Designing a small binder for UPF0292 protein LAKADJCE_00316

How can a small protein grip a surface that is part grease and part charge? This site, on UPF0292 protein LAKADJCE_00316 from Methanosarcinales, combines leucine, methionine and valine with exposed loop backbone and positively charged side chains. We start from an 86-residue helical minibinder and compare each variant with the working design, the best so far. All structures and outcomes are computed predictions, with nothing measured in a lab.

Target: MDKEKRLERVKELIKELGVSSLDGAVVVVEGRRDEHTLRKLGITGRIVFATYDPVFSFSEKLSQMNSEIIILTDWDRAGEKLAKKLMQHLLSFGVVPNMRFHRLLSSLVRKDIKDVEGLDSYIGRLQYNIQLSANRQYRKNYTFQ

Starting binder: HASLGVTEEDKEILRKMPLSEVTKLAMAAYKLGEKLPPEEDIEIIKEILEILRELAEVHGDQYDELIAFYEEELKEKEEELAEAKQ

Modelled complex:
Amino acid sequence: MDKEKRLERVKELIKELGVSSLDGAVVVVEGRRDEHTLRKLGITGRIVFATYDPVFSFSEKLSQMNSEIIILTDWDRAGEKLAKKLMQHLLSFGVVPNMRFHRLLSSLVRKDIKDVEGLDSYIGRLQYNIQLSANRQYRKNYTFQ
Amino acid sequence: HASLGVTEEDKEILRKMPLSEVTKLAMAAYKLGEKLPPEEDIEIIKEILEILRELAEVHGDQYDELIAFYEEELKEKEEELAEAKQ
Repeated sequence: MDKEKRLERVKELIKELGVSSLDGAVVVVEGRRDEHTLRKLGITGRIVFATYDPVFSFSEKLSQMNSEIIILTDWDRAGEKLAKKLMQHLLSFGVVPNMRFHRLLSSLVRKDIKDVEGLDSYIGRLQYNIQLSANRQYRKNYTFQ
Repeated sequence: HASLGVTEEDKEILRKMPLSEVTKLAMAAYKLGEKLPPEEDIEIIKEILEILRELAEVHGDQYDELIAFYEEELKEKEEELAEAKQ
């Protein structure tokens, strides 16, 4: 997938996340820096912080919200382990969380960033690299005419 | 071989249950399986997946995330078992 397609796909997913957030979905992130990044990217609905202690009580509270639960923990080992714990507890309460954004964003960005906090800067770097490639192509065309 | 003992009559009941109740039953079965030896644990997970896939044929994609969870668990446990036999 080229850089322009990847950028478009990442932006589309963030827009979809924003729609879900406006529709009342609760987005679960690891910390305040992740929230700050998502706010910068236009996510305006409810964001809650996952905690390891007490993960069971936190998951029970989530299950009682009658809202879609979107898990968006980091993509490193700790984040994946936390997502699995949250998933197991929520399933025990009869709630299937939405893992789609976590899975799809991971597939697009995990080679470059490990956490949600990194998304805004990643988008900026990708946009810059696309512009740099376009400028390089323009210079070649003029040089070889 | 370990088995959940799910009959065809039980499957008919499961087909009529809401997703939330099937979700709870599947996790309860998974936890019972974790108390068994690894080979039997794996067989329980395979049975859970067989049932969930049958339900998905009737109900569509609402089971996709649930199936994906147990598929990942199965893969991890099969890898652990293969390593233990090395």

Do Y70W and E73H make the binder stickier? No, it is predicted to be less sticky. In the binder's fourth helix, Tyr70 grazes target Leu91 and Glu73 forms a salt bridge with target Lys84. Histidine lacks that negative charge, but the variant cannot be placed reliably, and either mutation could be responsible.

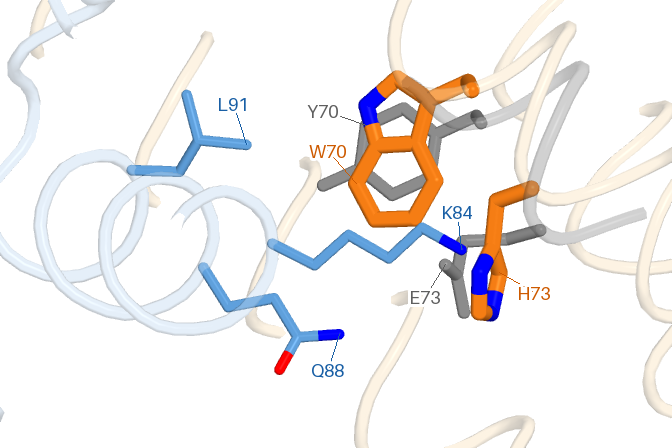
Y70W and E73H near target Lys84, Gln88 and Leu91, with old side chains gray, new ones orange and target residues blue. Throughout, dashed lines are the polar contacts of just the one model drawn; the description keeps to bonds found in a majority of the models.

Should S20L be considered a gain-of-binding variant? No, it loses much of its predicted binding. Ser20, in the binder's second helix, rests against target Gly94. With leucine, no dependable complex emerges, perhaps because a branched, greasy side chain suits this exposed backbone poorly.

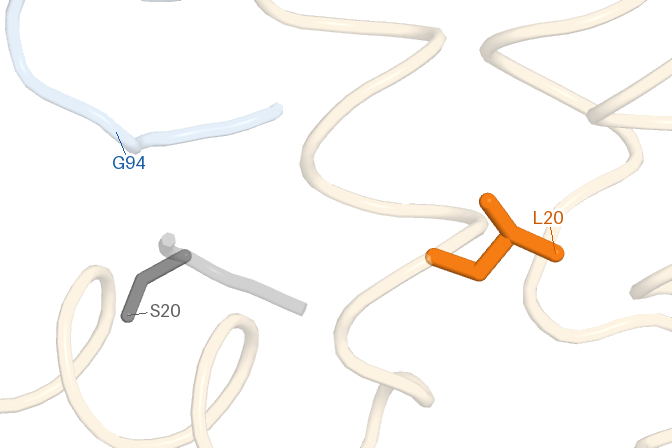
S20L beside target Gly94, overlaid on the earlier pose.

Does E65R tend to improve or spoil binding? The prediction is that it spoils it badly. Glu65, in the binder's fourth helix, pairs with target Arg103. Arginine would set positive against positive, which may explain why the docking becomes uncertain.

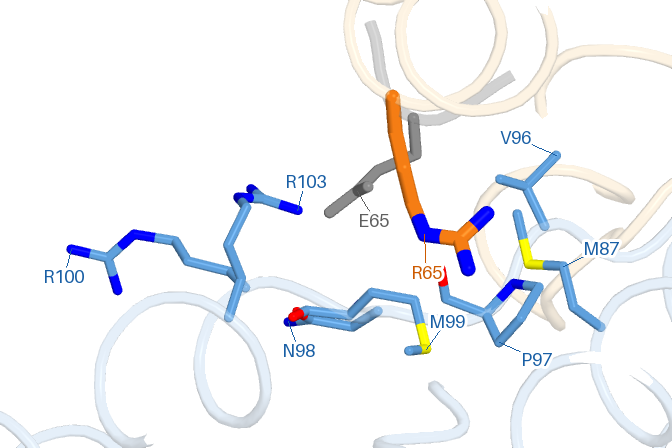
E65R near target Val96 through Arg100 and Arg103, overlaid on the earlier pose.

What would you expect E65A and E73R to do to binding strength? Probably weaken it greatly. The binder gives up the acids that pair with target Arg103 and Lys84, and no convincing arrangement remains. Alanine removes one attraction while arginine may reverse the other, though their shares cannot be separated.

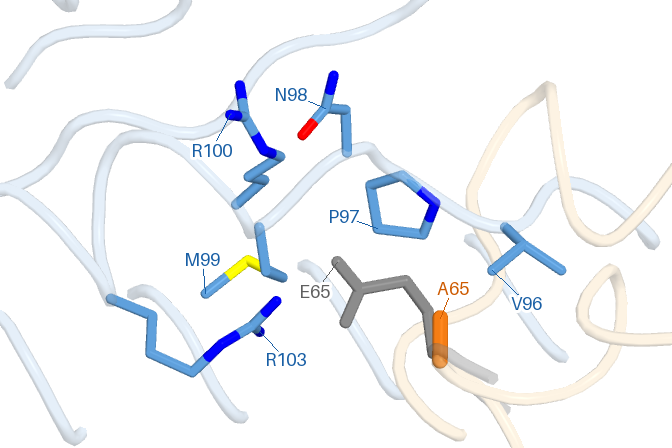
E65A near target Val96 through Arg100 and Arg103, overlaid on the earlier pose.

Would L19P and Y30W be a gain or a loss? A large predicted loss. In the binder's second helix, Leu19 has no steady target contact and Tyr30 only brushes target Gln88, so the old contacts explain little. Proline might disturb the helix, or tryptophan crowd its neighbours, but the complex is too uncertain to tell.

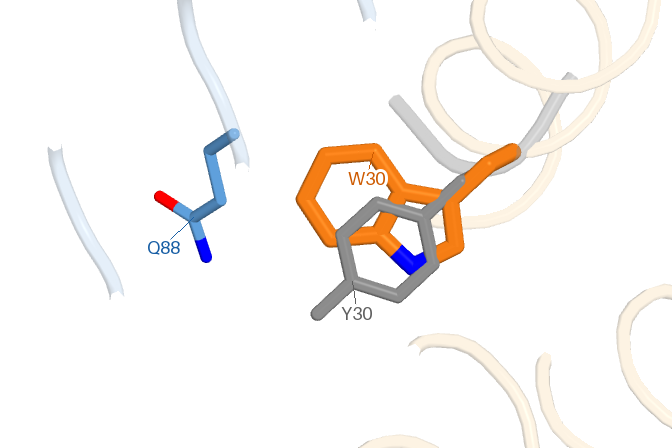
Y30W beside target Gln88.

Is the F69W, E73Q variant expected to keep, gain or lose binding? It is likely to lose a great deal. Phe69, in the binder's fourth helix, nestles against target Met87, Gln88 and Leu91. Tryptophan may fit poorly there, while glutamine removes the charge facing target Lys84. No trustworthy placement results.

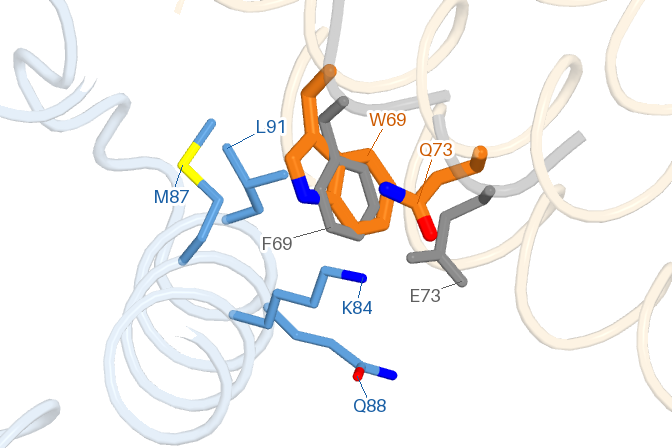
F69W and E73Q near target Lys84, Met87, Gln88 and Leu91.

Does L32E make the binder stickier? Yes, it is predicted to be stickier. Neither leucine nor glutamate at this position in the binder's second helix holds a target contact, so the benefit seems indirect, perhaps through the binder's fold or overall charge. L32E joins the working design.

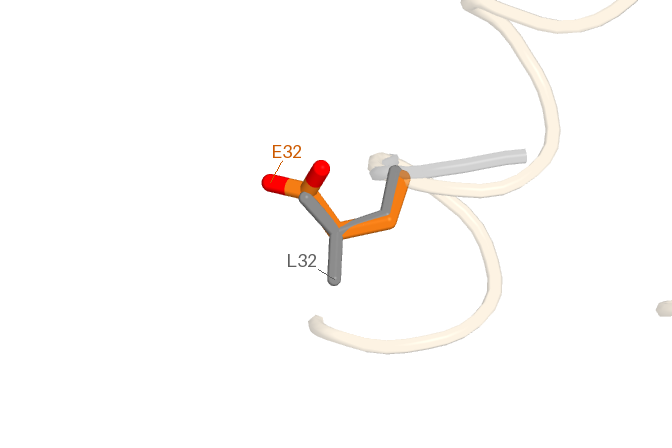
L32E, with no target residue close enough to draw.

Should E76K count as a gain of binding? No, predicted binding falls sharply. Glu76, in the binder's fourth helix, shares target Lys84 with Glu73. With lysine the binder finds no clear position, plausibly because a salt bridge has become a repulsion.

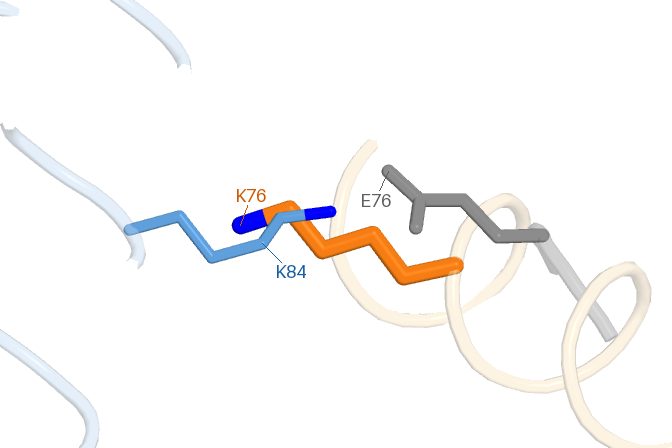
E76K beside target Lys84, overlaid on the earlier pose.

Do S20Q and E65Y improve or spoil binding? They are predicted to spoil it. Binder Gln20 still meets target Gly94, so size alone does not rule out contact there. In the working design, Glu65 touches target Met99, hydrogen-bonds to the Arg100 backbone and pairs with Arg103. Tyrosine trades all this for contact and a hydrogen bond with target Asn98, and binder Leu19 loses a contact it now has with target Val96. That trade is the likelier cause, though unproven.

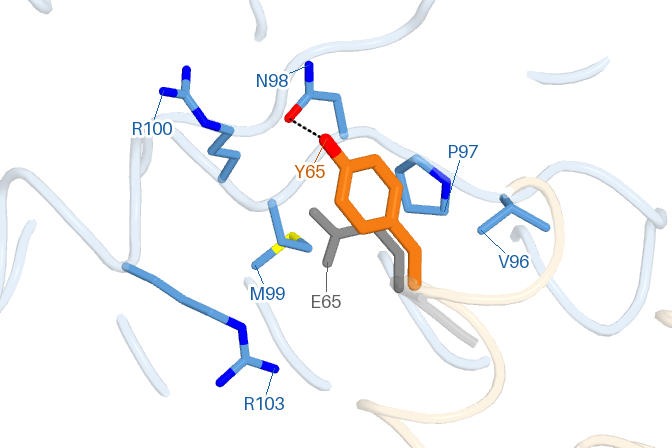
E65Y near target Val96 through Arg100 and Arg103.

What might K24N and F69I do to binding strength? Probably weaken it severely. Lys24, in the binder's second helix, lies along target Phe93 and Gly94, and asparagine has less reach. Isoleucine lacks the flat ring that binder Phe69 lays beside target Leu91. Either change could explain the unresolved docking.

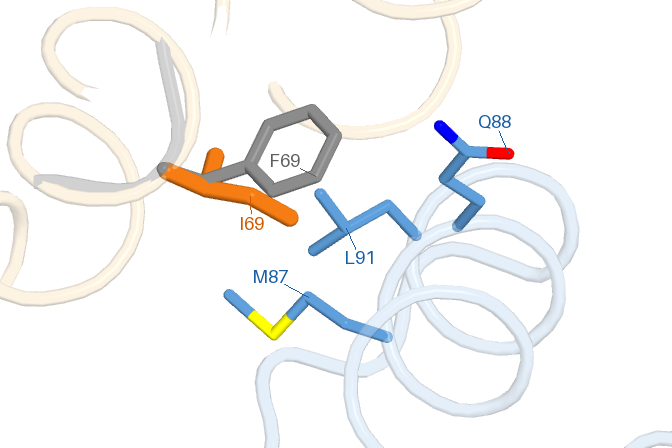
F69I near target Met87, Gln88 and Leu91, overlaid on the earlier pose.

Would K31M and E76L be a gain or a loss? A heavy loss, as modelled. Lys31, in the binder's second helix, hydrogen-bonds to target Ser92, and Glu76 pairs with target Lys84. Greasy replacements are ill suited to either job, and no credible complex forms.

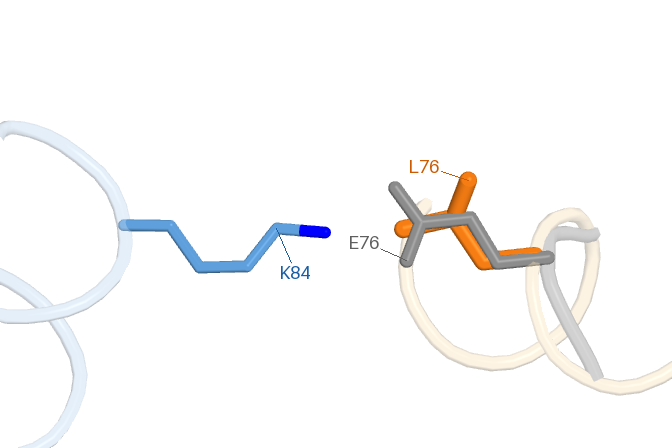
E76L beside target Lys84, overlaid on the earlier pose.

Is the A68I, E72S variant expected to keep, gain or lose binding? It is likely to gain a great deal. In the binder's fourth helix, Ala68 makes no lasting target contact, but isoleucine reaches target Arg103, whose hydrocarbon stem can accept a greasy neighbour. Binder Glu65 and Leu66 also gain contact with target Val96. Position 72 stays clear of the target, yet could contribute indirectly. Both mutations enter the working design.

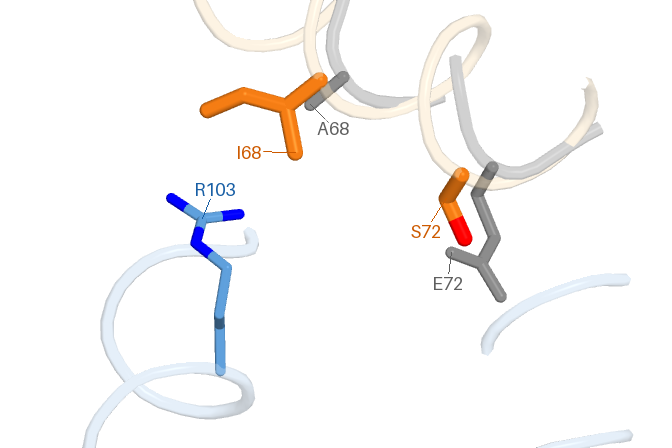
A68I and E72S near target Arg103.

Do M27I and E73K make the binder stickier? No, far less sticky in the prediction. Met27, in the binder's second helix, spreads over target Gln88, Leu91 and Ser92. Stiffer isoleucine may not cover that patch, and lysine would put a like charge beside target Lys84. Where the variant would sit is unclear.

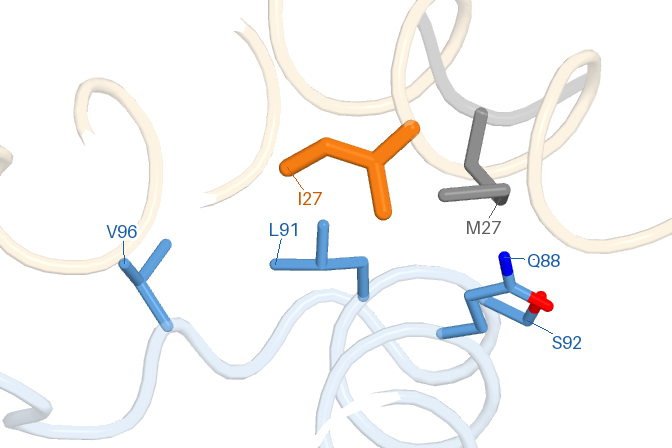
M27I near target Gln88, Leu91, Ser92 and Val96, overlaid on the earlier pose.

Should K31N with E65L be considered a gain-of-binding variant? No, it suffers a large predicted loss. Binder Lys31 has no steady contact in this working design, and asparagine merely skims target Ser92. Leu65 touches target Asn98 but forfeits the Arg103 salt bridge and the hydrogen bonds that now reach the target's Met99 and Arg100 backbone. Binder Leu19, Ile68 and Phe69 lose contacts too, suggesting that Glu65 helps seat the wider interface.

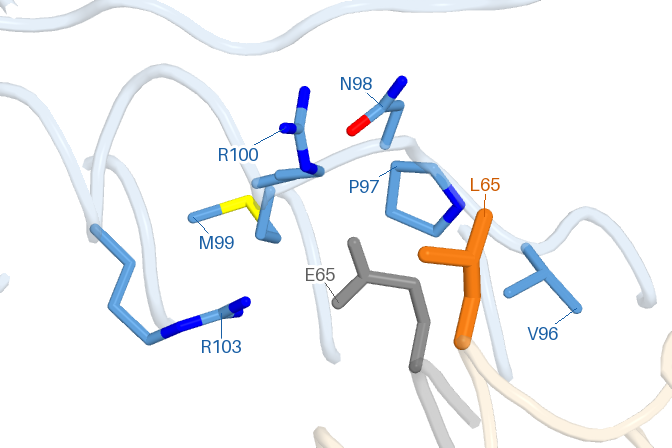
E65L near target Val96 through Arg100 and Arg103.

Do Y30M and E73L improve or spoil binding? They are expected to spoil it considerably. The binder loses its light touch on target Gln88 and the salt bridge from Glu73 to target Lys84. It also shifts, drawing Glu65 and Leu66 off target Val96 and breaking the hydrogen bond to the target's Met99 backbone. A change at one end of the interface apparently reaches the other.

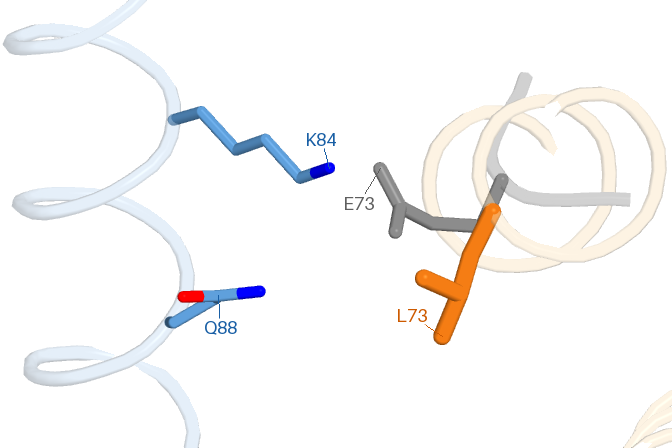
E73L near target Lys84 and Gln88.

What would you expect from E65R with E73D? Probably much weaker binding. Binder Asp73 keeps the salt bridge to target Lys84. Arg65 finds a new one with target Glu68 and touches target Val96 and Asn98, but abandons Arg103 and the backbone hydrogen bonds. Binder Leu19, Leu66 and Ile68 also lose contacts. As with E65R alone, arginine seems a poor substitute, even with a partner of its own.

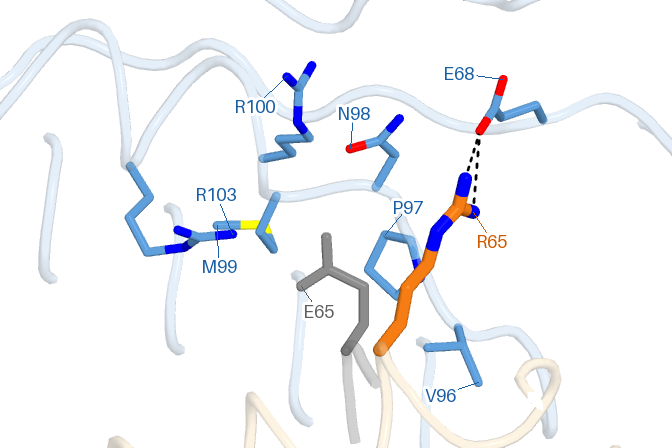
E65R near target Glu68, Val96 through Arg100, and Arg103.

Would S3T and I13K be a gain or a loss? A predicted gain. Position 3 lies in a binder loop and position 13 in its first helix, and neither engages the target before or after, so contacts do not explain the result. Both mutations are carried forward.

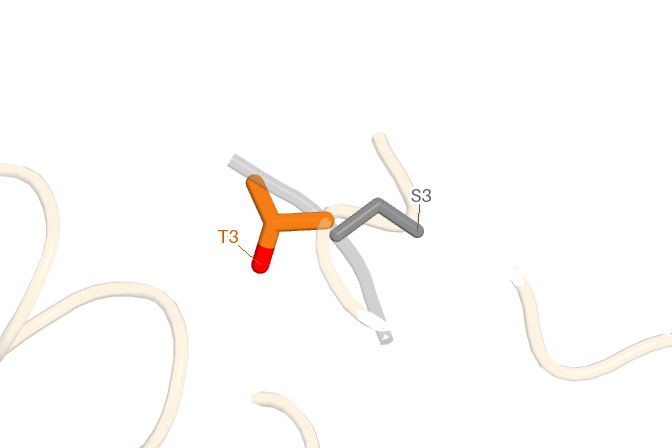
S3T, with no target residue close enough to draw.

Is the T23Q, F69Y variant expected to keep, gain or lose binding? It is likely to lose it by a wide margin. Thr23, in the binder's second helix, tucks against target Leu91, Gly94 and Val96. Glutamine is longer, and tyrosine adds a hydroxyl to the ring facing target Met87 and Leu91. Either may upset the fit, and the arrangement is left in doubt.

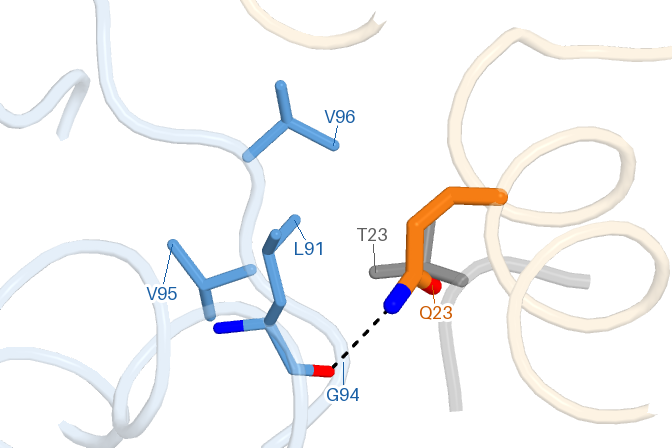
T23Q near target Leu91, Gly94, Val95 and Val96.

The best design carries S3T, I13K, L32E, A68I and E72S. It is predicted to bind far better than the start, with a confidently modelled interface.

Final binder: HATLGVTEEDKEKLRKMPLSEVTKLAMAAYKEGEKLPPEEDIEIIKEILEILRELAEVHGDQYDELIIFYESELKEKEEELAEAKQ

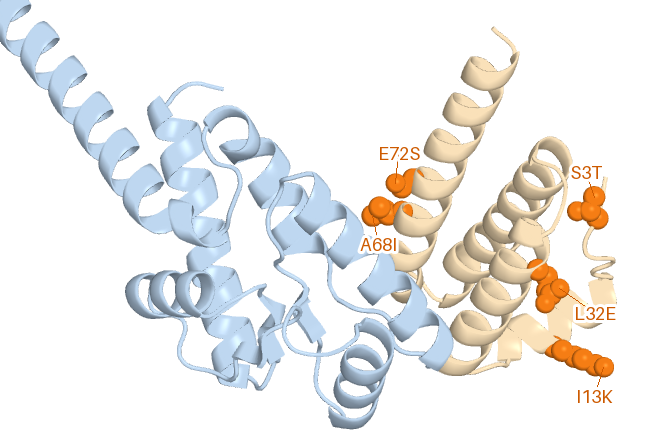
The final complex, with the target pale blue, the binder pale orange and mutated side chains as orange spheres.

So what does this target want? The predictions favor a close-fitting, largely nonpolar centre, with binder Thr23, Met27, Leu66 and Phe69 around target Leu91, and Leu19 beside target Val96. Binder Ser20 and Lys24 meet the target around Gly94, and Lys31 offers target Ser92 a hydrogen bond. They favor acids on either side: binder Glu73 and Glu76 for target Lys84, and Glu65 for target Arg103 and the nearby backbone, with greasy Ile68 alongside.

They argue against reversing or removing those negative charges, putting leucine at binder position 20, or reshaping the central side chains, although that last lesson rests on paired mutations. Positions away from the interface remain worth exploring, since they too can improve predicted binding.